Designing an antibody against a helix-turn-helix domain

A protein surface that mixes acidic and basic side chains poses an awkward chemical problem. A charge that suits one spot may be repelled by the next, and any polar group that gets buried needs a partner to replace the water it loses. The target here, a helix-turn-helix domain protein, offered such a surface, spread over helices and loops.

The target sequence: MSKVKHKIHYSKLKLARIRAGISQQELSDRSGVPVKSIGNLEQLRRDINRCRVDIVFRLAQALDCSMEDLLDLEKVSYKKG

The starting antibody Fv: VH: QVQLQESGPGLVKPSETLSLTCTVSGFPVLLYNWHWVRQAPGKGLEWLGVILGNGYTTYNTPFTSRLTISVDTSKNQFSLKLSSVTAADTAVYYCARSRQRGFDHWGQGTLVTVSS VL: EIVLTQSPDFQSVTPKEKVTITCRASQSVDNDLHWYQQKPDQSPKLLIKHASTLVSGIPSRFSGSGSGTDFTLTINSLEAEDAATYYCQQQYSLPVTFGQGTKLEIK

Predicted structure:
Amino acid sequence: MSKVKHKIHYSKLKLARIRAGISQQELSDRSGVPVKSIGNLEQLRRDINRCRVDIVFRLAQALDCSMEDLLDLEKVSYKKG
Amino acid sequence: QVQLQESGPGLVKPSETLSLTCTVSGFPVLLYNWHWVRQAPGKGLEWLGVILGNGYTTYNTPFTSRLTISVDTSKNQFSLKLSSVTAADTAVYYCARSRQRGFDHWGQGTLVTVSS
Amino acid sequence: EIVLTQSPDFQSVTPKEKVTITCRASQSVDNDLHWYQQKPDQSPKLLIKHASTLVSGIPSRFSGSGSGTDFTLTINSLEAEDAATYYCQQQYSLPVTFGQGTKLEIK
């Protein structure tokens, strides 16, 4: 029974990087964000929602996506009951 | 409003360097990703490369040895240089912007003819 | 690199009819498929982004659908001003590629 679990967070950053077909080092070169920081964010050791906004912006620009595409927006979702 | 305008010589001799500039108005060039696309007469669209606002470039494989894309933030411009041109490089050249994939703004295009 | 193949290459169409243009990708591009209209002697204009999102200012007769490898651009009631060449484009993976184009003419 492999079950979809709410607590398993996909790293949106990792998915976006893999979609772009580039390594963590290449993303680091493009964005100016240290490769160690990218690794920690992708492995969910650091919460990307708590990163400095300029770091998220540089990653998004390098991946040609929006900052919202990289943030964990399910934690801020609006629901109507 | 973001607007893009290509400029540069319309005629280039074979073996010389084609040089174009895209002038951007409405937004700082630093904030977006900037592309060059060309279209040979009667043909389809061909992507040449991209420059990020921070100056990082990626070129389409056939052009990696001949193409240089650069950005000048003080003039809010980005530029294309294509060396060693031949008649096969005759095309309309477009600059374009992307922000979230897809090219939402294009310049008007400029025809460059490679001829002696 | 990802090859985009459009069909048909050319179509002559009567005004007010429905037009369907397809784009097939050589591998999945998710929804990273965009449609452009290029009228004679003009630059391309983005119509549909991300497979199905209509760009602001584009008439609602244009729509897009599909995901993965198979995509469709639809013009529900063709107008004379829609005579143009239409291109699909992916930016899922570099290099950016375009379909070969579909030319629409009015009968």

All structures and binding effects described here were computed, and would need experiments to confirm them. Binder residues are labelled VH or VL and numbered sequentially along each chain, not by an antibody scheme. Each step was made on the best design so far, called the template, and compared with it.

The first step was VL Y92I, in CDR-L3. The starting design could not be placed reliably on the target, so the tyrosine's contacts were unknown. Once the substitution was introduced, the Fv became a tighter binder in the prediction, and this variant became the template. It now had a defined pose, with VL I92 resting against target R19. A compact aliphatic group may have fitted beside the arginine better than an aromatic ring.

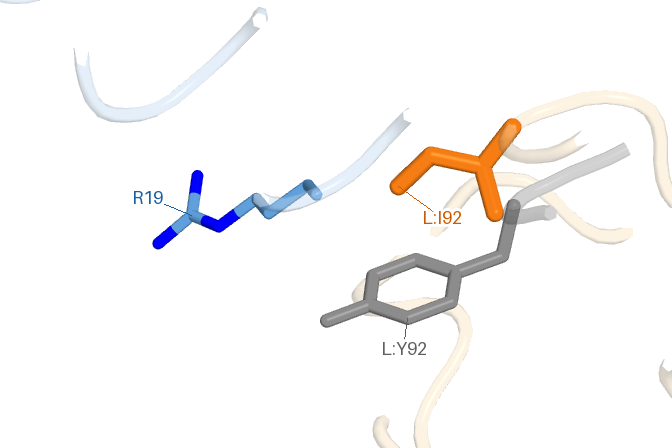
VL Y92I beside target R19, with the old side chain in gray, the new one in orange and the target in blue. Throughout, dashed lines are the polar contacts of just the one model drawn; a bond that most other predictions lack is treated as absent in the text.

Step two combined VH Y56A/VL I92R. The tyrosine, in CDR-H2, had hydrogen bonded to target E26 and lain against D29 and R30, while the isoleucine had met target R19. Following these substitutions, the complex was predicted to be far less stable, and no reliable pose emerged. Removing the ring or setting one arginine next to another could each have been costly, but the step could not separate them.

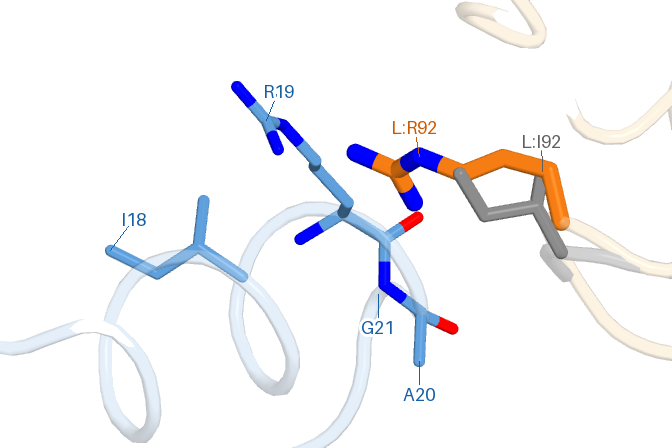
VL I92R, with the variant laid onto the earlier design's pose, near target I18, R19, A20 and G21.

Step three was VH R101L/VL L94D. VH R101, in CDR-H3, had hydrogen bonded to the backbone of target L63 and D64 and leaned on D64, whereas VL L94 only grazed target R30. Introducing the pair lowered the predicted affinity and left the binding mode uncertain. Leucine's side chain cannot donate hydrogen bonds, which offered one explanation, though the aspartate might also have contributed.

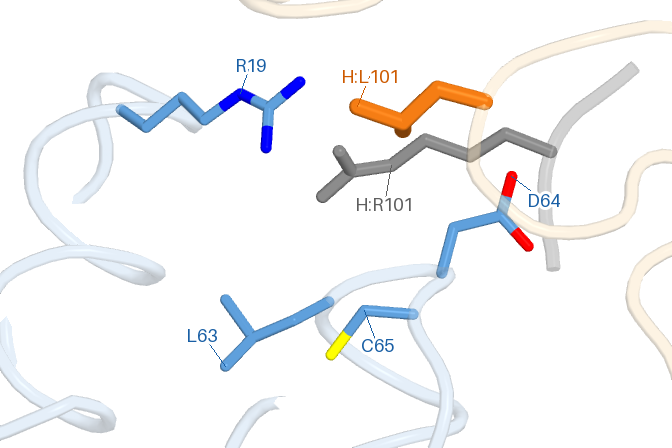
VH R101L with target R19, L63, D64 and C65.

Step four, VH L30I, altered a CDR-H1 residue whose backbone hydrogen bonded to target Q61. With this substitution made, the binder was expected to bind about equally well, and the template stayed unchanged. The bond to Q61 survived, and VH R101 gained a backbone hydrogen bond to target D64 without evident benefit. A contact made through the main chain was probably indifferent to which isomer sat there.

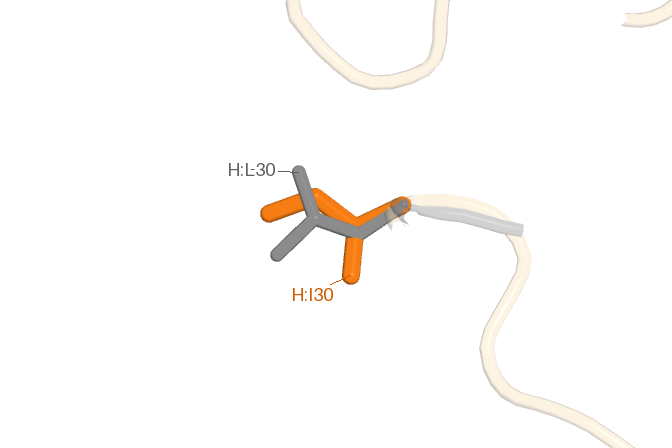
VH L30I, with no target residue near enough to be drawn.

Next door, step five tried VH L31T, where the leucine had lightly brushed target F57 and Q61. The predicted call was reduced binding. The variant had no dependable pose, and such faint contacts did not readily explain the loss. Perhaps the leucine supplied some hydrophobic cover or helped shape its loop.

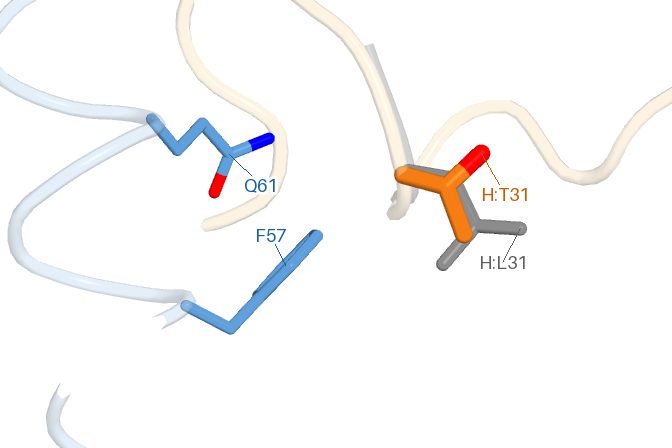
VH L31T with target F57 and Q61.

Step six was VL D30N, in CDR-L1. The aspartate had sat against target R19 and formed a salt bridge with it. The change hurt modelled binding. Asparagine still touched R19, but the salt bridge was gone. Because the two side chains are almost the same shape, the negative charge was most likely what mattered.

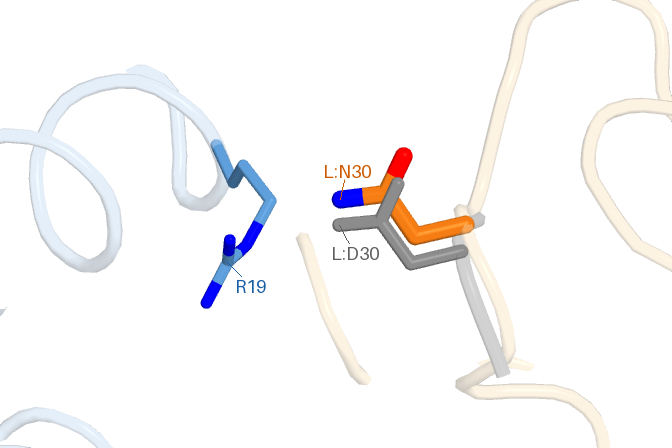
VL D30N beside target R19.

In step seven, VH N54Q lengthened a CDR-H2 side chain that had hydrogen bonded to the backbone of target R30. With glutamine in place, the Fv became a weaker predicted binder, and its position on the target was unresolved. The amide group was retained, so reach was the likely issue: an extra methylene could carry it past a backbone partner with little freedom to follow.

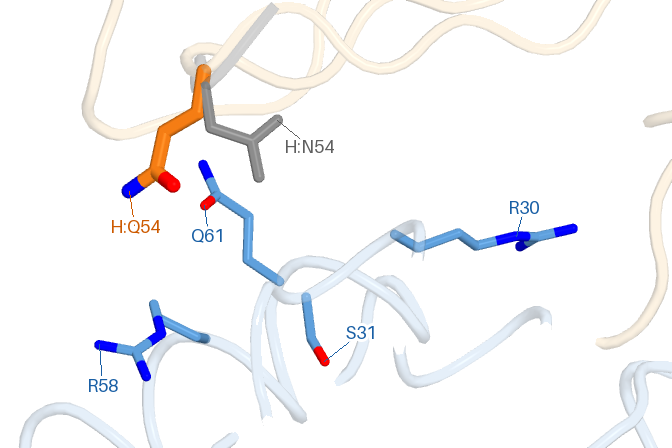
VH N54Q with target R30, S31, R58 and Q61.

Step eight, VL L94F, replaced the CDR-L3 leucine that just reached target R30. Following the substitution, the computed complex was less stable. No trustworthy pose was available to show why. Aromatic rings can stack against arginine, but this rigid one may have lacked the room or the angle to do so.

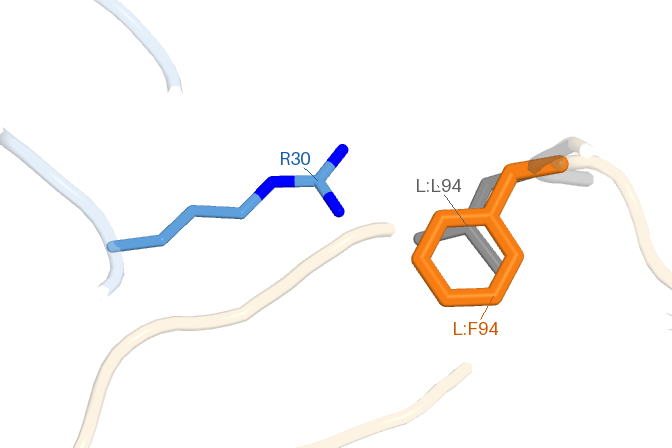
VL L94F beside target R30.

Step nine was VH Q100R, at a CDR-H3 glutamine that had rested on target loop residues C65 and S66. Introducing arginine lowered the expected affinity. It kept the S66 contact and made a hydrogen bond from its backbone to target D64, but no longer lay against C65. That lost packing, or the added charge, may have outweighed the new bond.

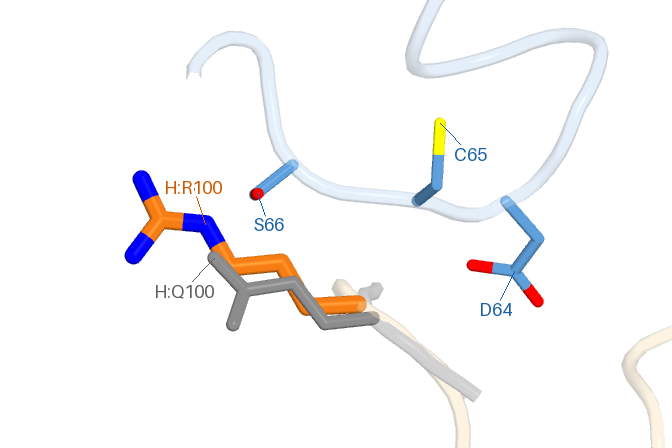
VH Q100R with target D64, C65 and S66.

Step ten, VL S93D, changed a CDR-L3 serine in marginal contact with target R19 and A20. With aspartate there, the binder was predicted to bind far worse, and it could not be placed with confidence. A nearby arginine was evidently no guarantee that an acid would suit. The carboxylate may instead have faced backbone carbonyl oxygens, which would repel it.

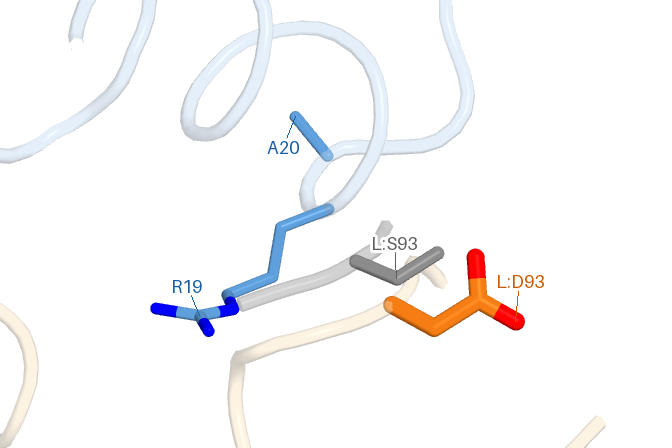
VL S93D with target R19 and A20.

Step eleven tried VH Q100Y, again replacing the glutamine that lay on target C65 and S66. The computed verdict was essentially no change in binding, so the template kept glutamine. Tyrosine preserved both contacts and added a backbone hydrogen bond to target D64. This suggested that bulk alone had not been arginine's problem at this position.

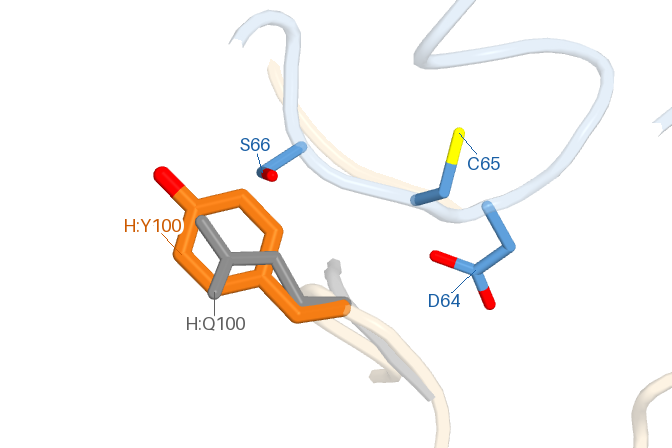
VH Q100Y with target D64, C65 and S66.

Step twelve made VH R101L alone, removing the arginine that bonded to the main chain of target L63 and D64. The change hurt predicted binding and left no clear pose. This substitution was therefore harmful by itself, probably because leucine offered those backbone groups no side-chain donor. The effect of its earlier companion, VL L94D, remained unknown.

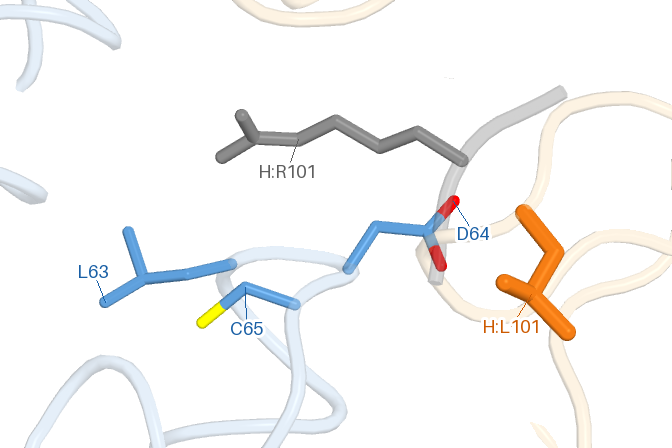
VH R101L, with the variant laid onto the earlier design's pose, near target L63, D64 and C65.

Step thirteen was VH S98N, at a CDR-H3 serine hydrogen bonded to target D64. Once asparagine was introduced, the Fv became a much weaker binder in the model, with no settled orientation. Asparagine can also donate hydrogen bonds, so the likelier trouble was its size, which may have crowded the interface or distorted the loop.

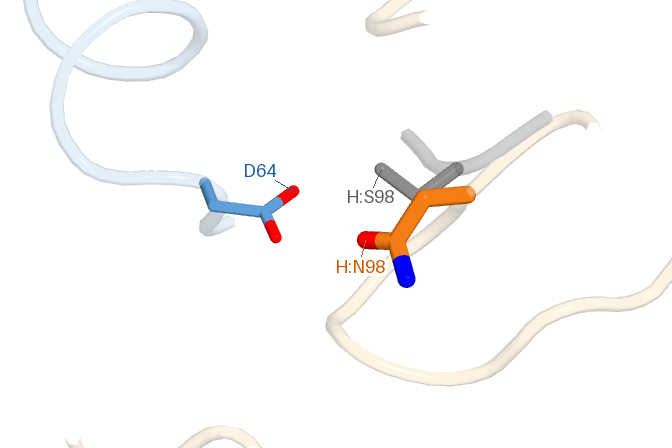
VH S98N beside target D64.

Step fourteen, VL S93R, returned to the serine that skimmed target R19 and A20. Following this substitution, the complex was predicted to be more stable, and the variant became the template, with VL Y92I retained. The arginine hydrogen bonded to the backbone of target I18 and R19 and settled against A20. Carbonyls near a helix end often have spare capacity for hydrogen bonds, which could explain why a long donor suited this spot while aspartate did not.

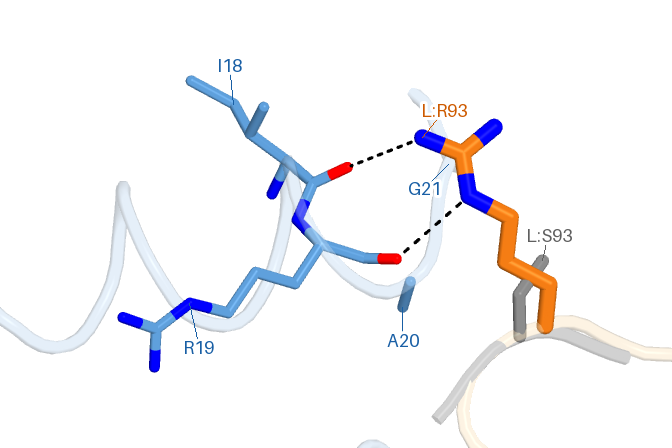
VL S93R with target I18, R19, A20 and G21.

Step fifteen was VL I92D, replacing the isoleucine that leaned on target R19. Introducing aspartate sharply lowered the computed affinity, and no convincing pose remained. A salt bridge might have seemed possible, but arginine has a hydrocarbon stem as well as a charged tip. This position appeared to need nonpolar packing, with VL D30 already supplying the countercharge.

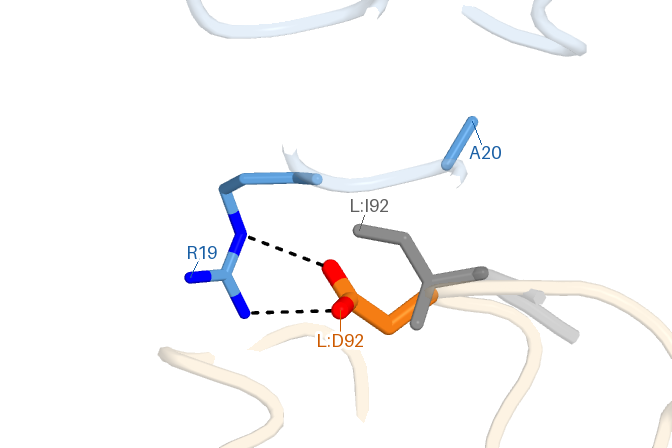
VL I92D with target R19 and A20.

Step sixteen, VH Y56R, exchanged the tyrosine that bonded to target E26 and covered D29 and R30. With this substitution made, the binder was expected to bind worse. Arginine still lay against D29 and R30 and hydrogen bonded to the D29 backbone, but the E26 bond disappeared and no salt bridge formed. Tyrosine's flat ring and hydroxyl seemed the better match for this helix face.

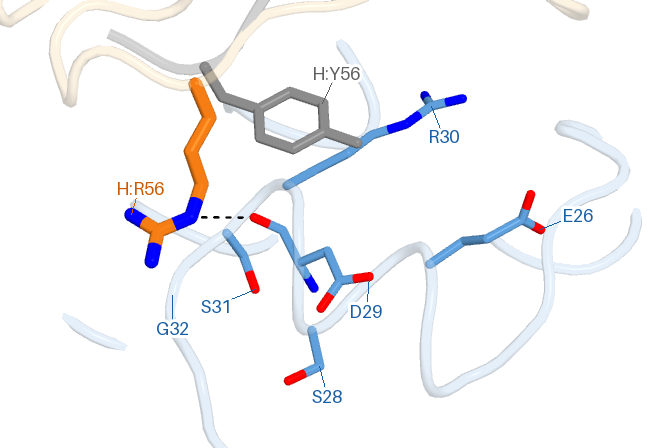
VH Y56R with target residues including E26, D29 and R30.

Step seventeen paired VH Q100T/VL L94R. In the current template, the glutamine touched target C65 and S66 and bonded through its backbone to D64, while the leucine grazed target R30. The predicted call was enhanced binding, and both substitutions were carried forward.

Threonine kept the C65 and S66 contacts without the backbone bond. VL R94 formed a salt bridge with target D64 and lay against target R30, despite their like charges. Elsewhere, VH L52 lost its contact with target R30, VH S98 its hydrogen bond to target D64, and VH R101 its backbone-to-backbone bond with that aspartate. The salt bridge plausibly paid for these losses, but neither substitution was tried alone, so the gain belonged to the pair.

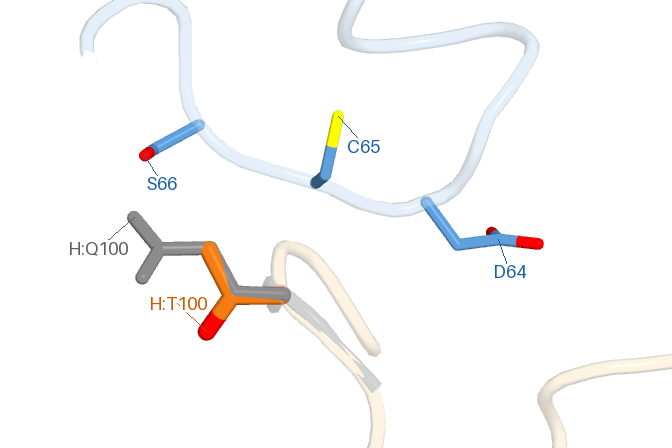
VH Q100T with target D64, C65 and S66.

The best design overall thus carried VH Q100T and VL Y92I/S93R/L94R. It had a confidently modelled interface and was predicted to bind far better than the start.

Its sequence: VH: QVQLQESGPGLVKPSETLSLTCTVSGFPVLLYNWHWVRQAPGKGLEWLGVILGNGYTTYNTPFTSRLTISVDTSKNQFSLKLSSVTAADTAVYYCARSRTRGFDHWGQGTLVTVSS VL: EIVLTQSPDFQSVTPKEKVTITCRASQSVDNDLHWYQQKPDQSPKLLIKHASTLVSGIPSRFSGSGSGTDFTLTINSLEAEDAATYYCQQQIRRPVTFGQGTKLEIK

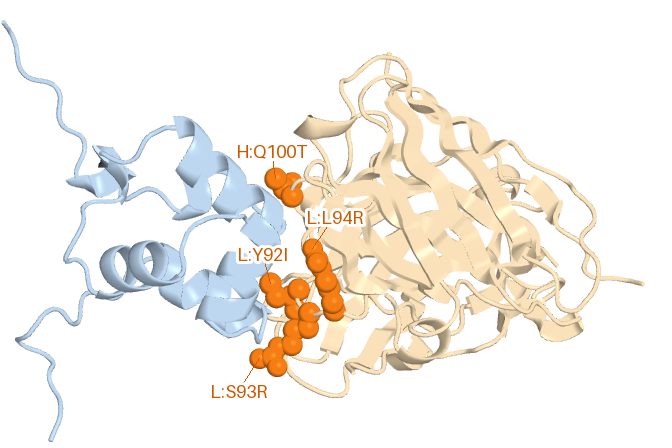
The whole final complex, with the target in pale blue, the binder in pale orange and the side chains that differ from the start as orange spheres.

Around target R19, the predictions favored a division of labor: an acid at VL 30 for the charge, a compact hydrophobic side chain at VL 92 for packing, and an arginine at VL 93 for the target backbone. Along target E26 to R30, they favored tyrosine at VH 56 and the short amide of asparagine at VH 54.

From target Q61 to S66, the modelled interface relied largely on polar contacts. The backbones of VH L30 and Y32 bonded to target Q61, VH N33 linked the Q61 backbone and D64, and VH L52 rested on target A62. Here the predictions favored arginine at VH 101, and arginine at VL 94 together with threonine at VH 100. They also favored keeping a small serine at VH 98 and leucine at VH 31. They disfavored aspartate at VL 92 or 93, phenylalanine at VL 94, and arginine at VH 56 or 100. An opposite charge nearby was not enough to justify a charged residue, and those that were kept each reached a specific partner, either a side chain or the target's backbone.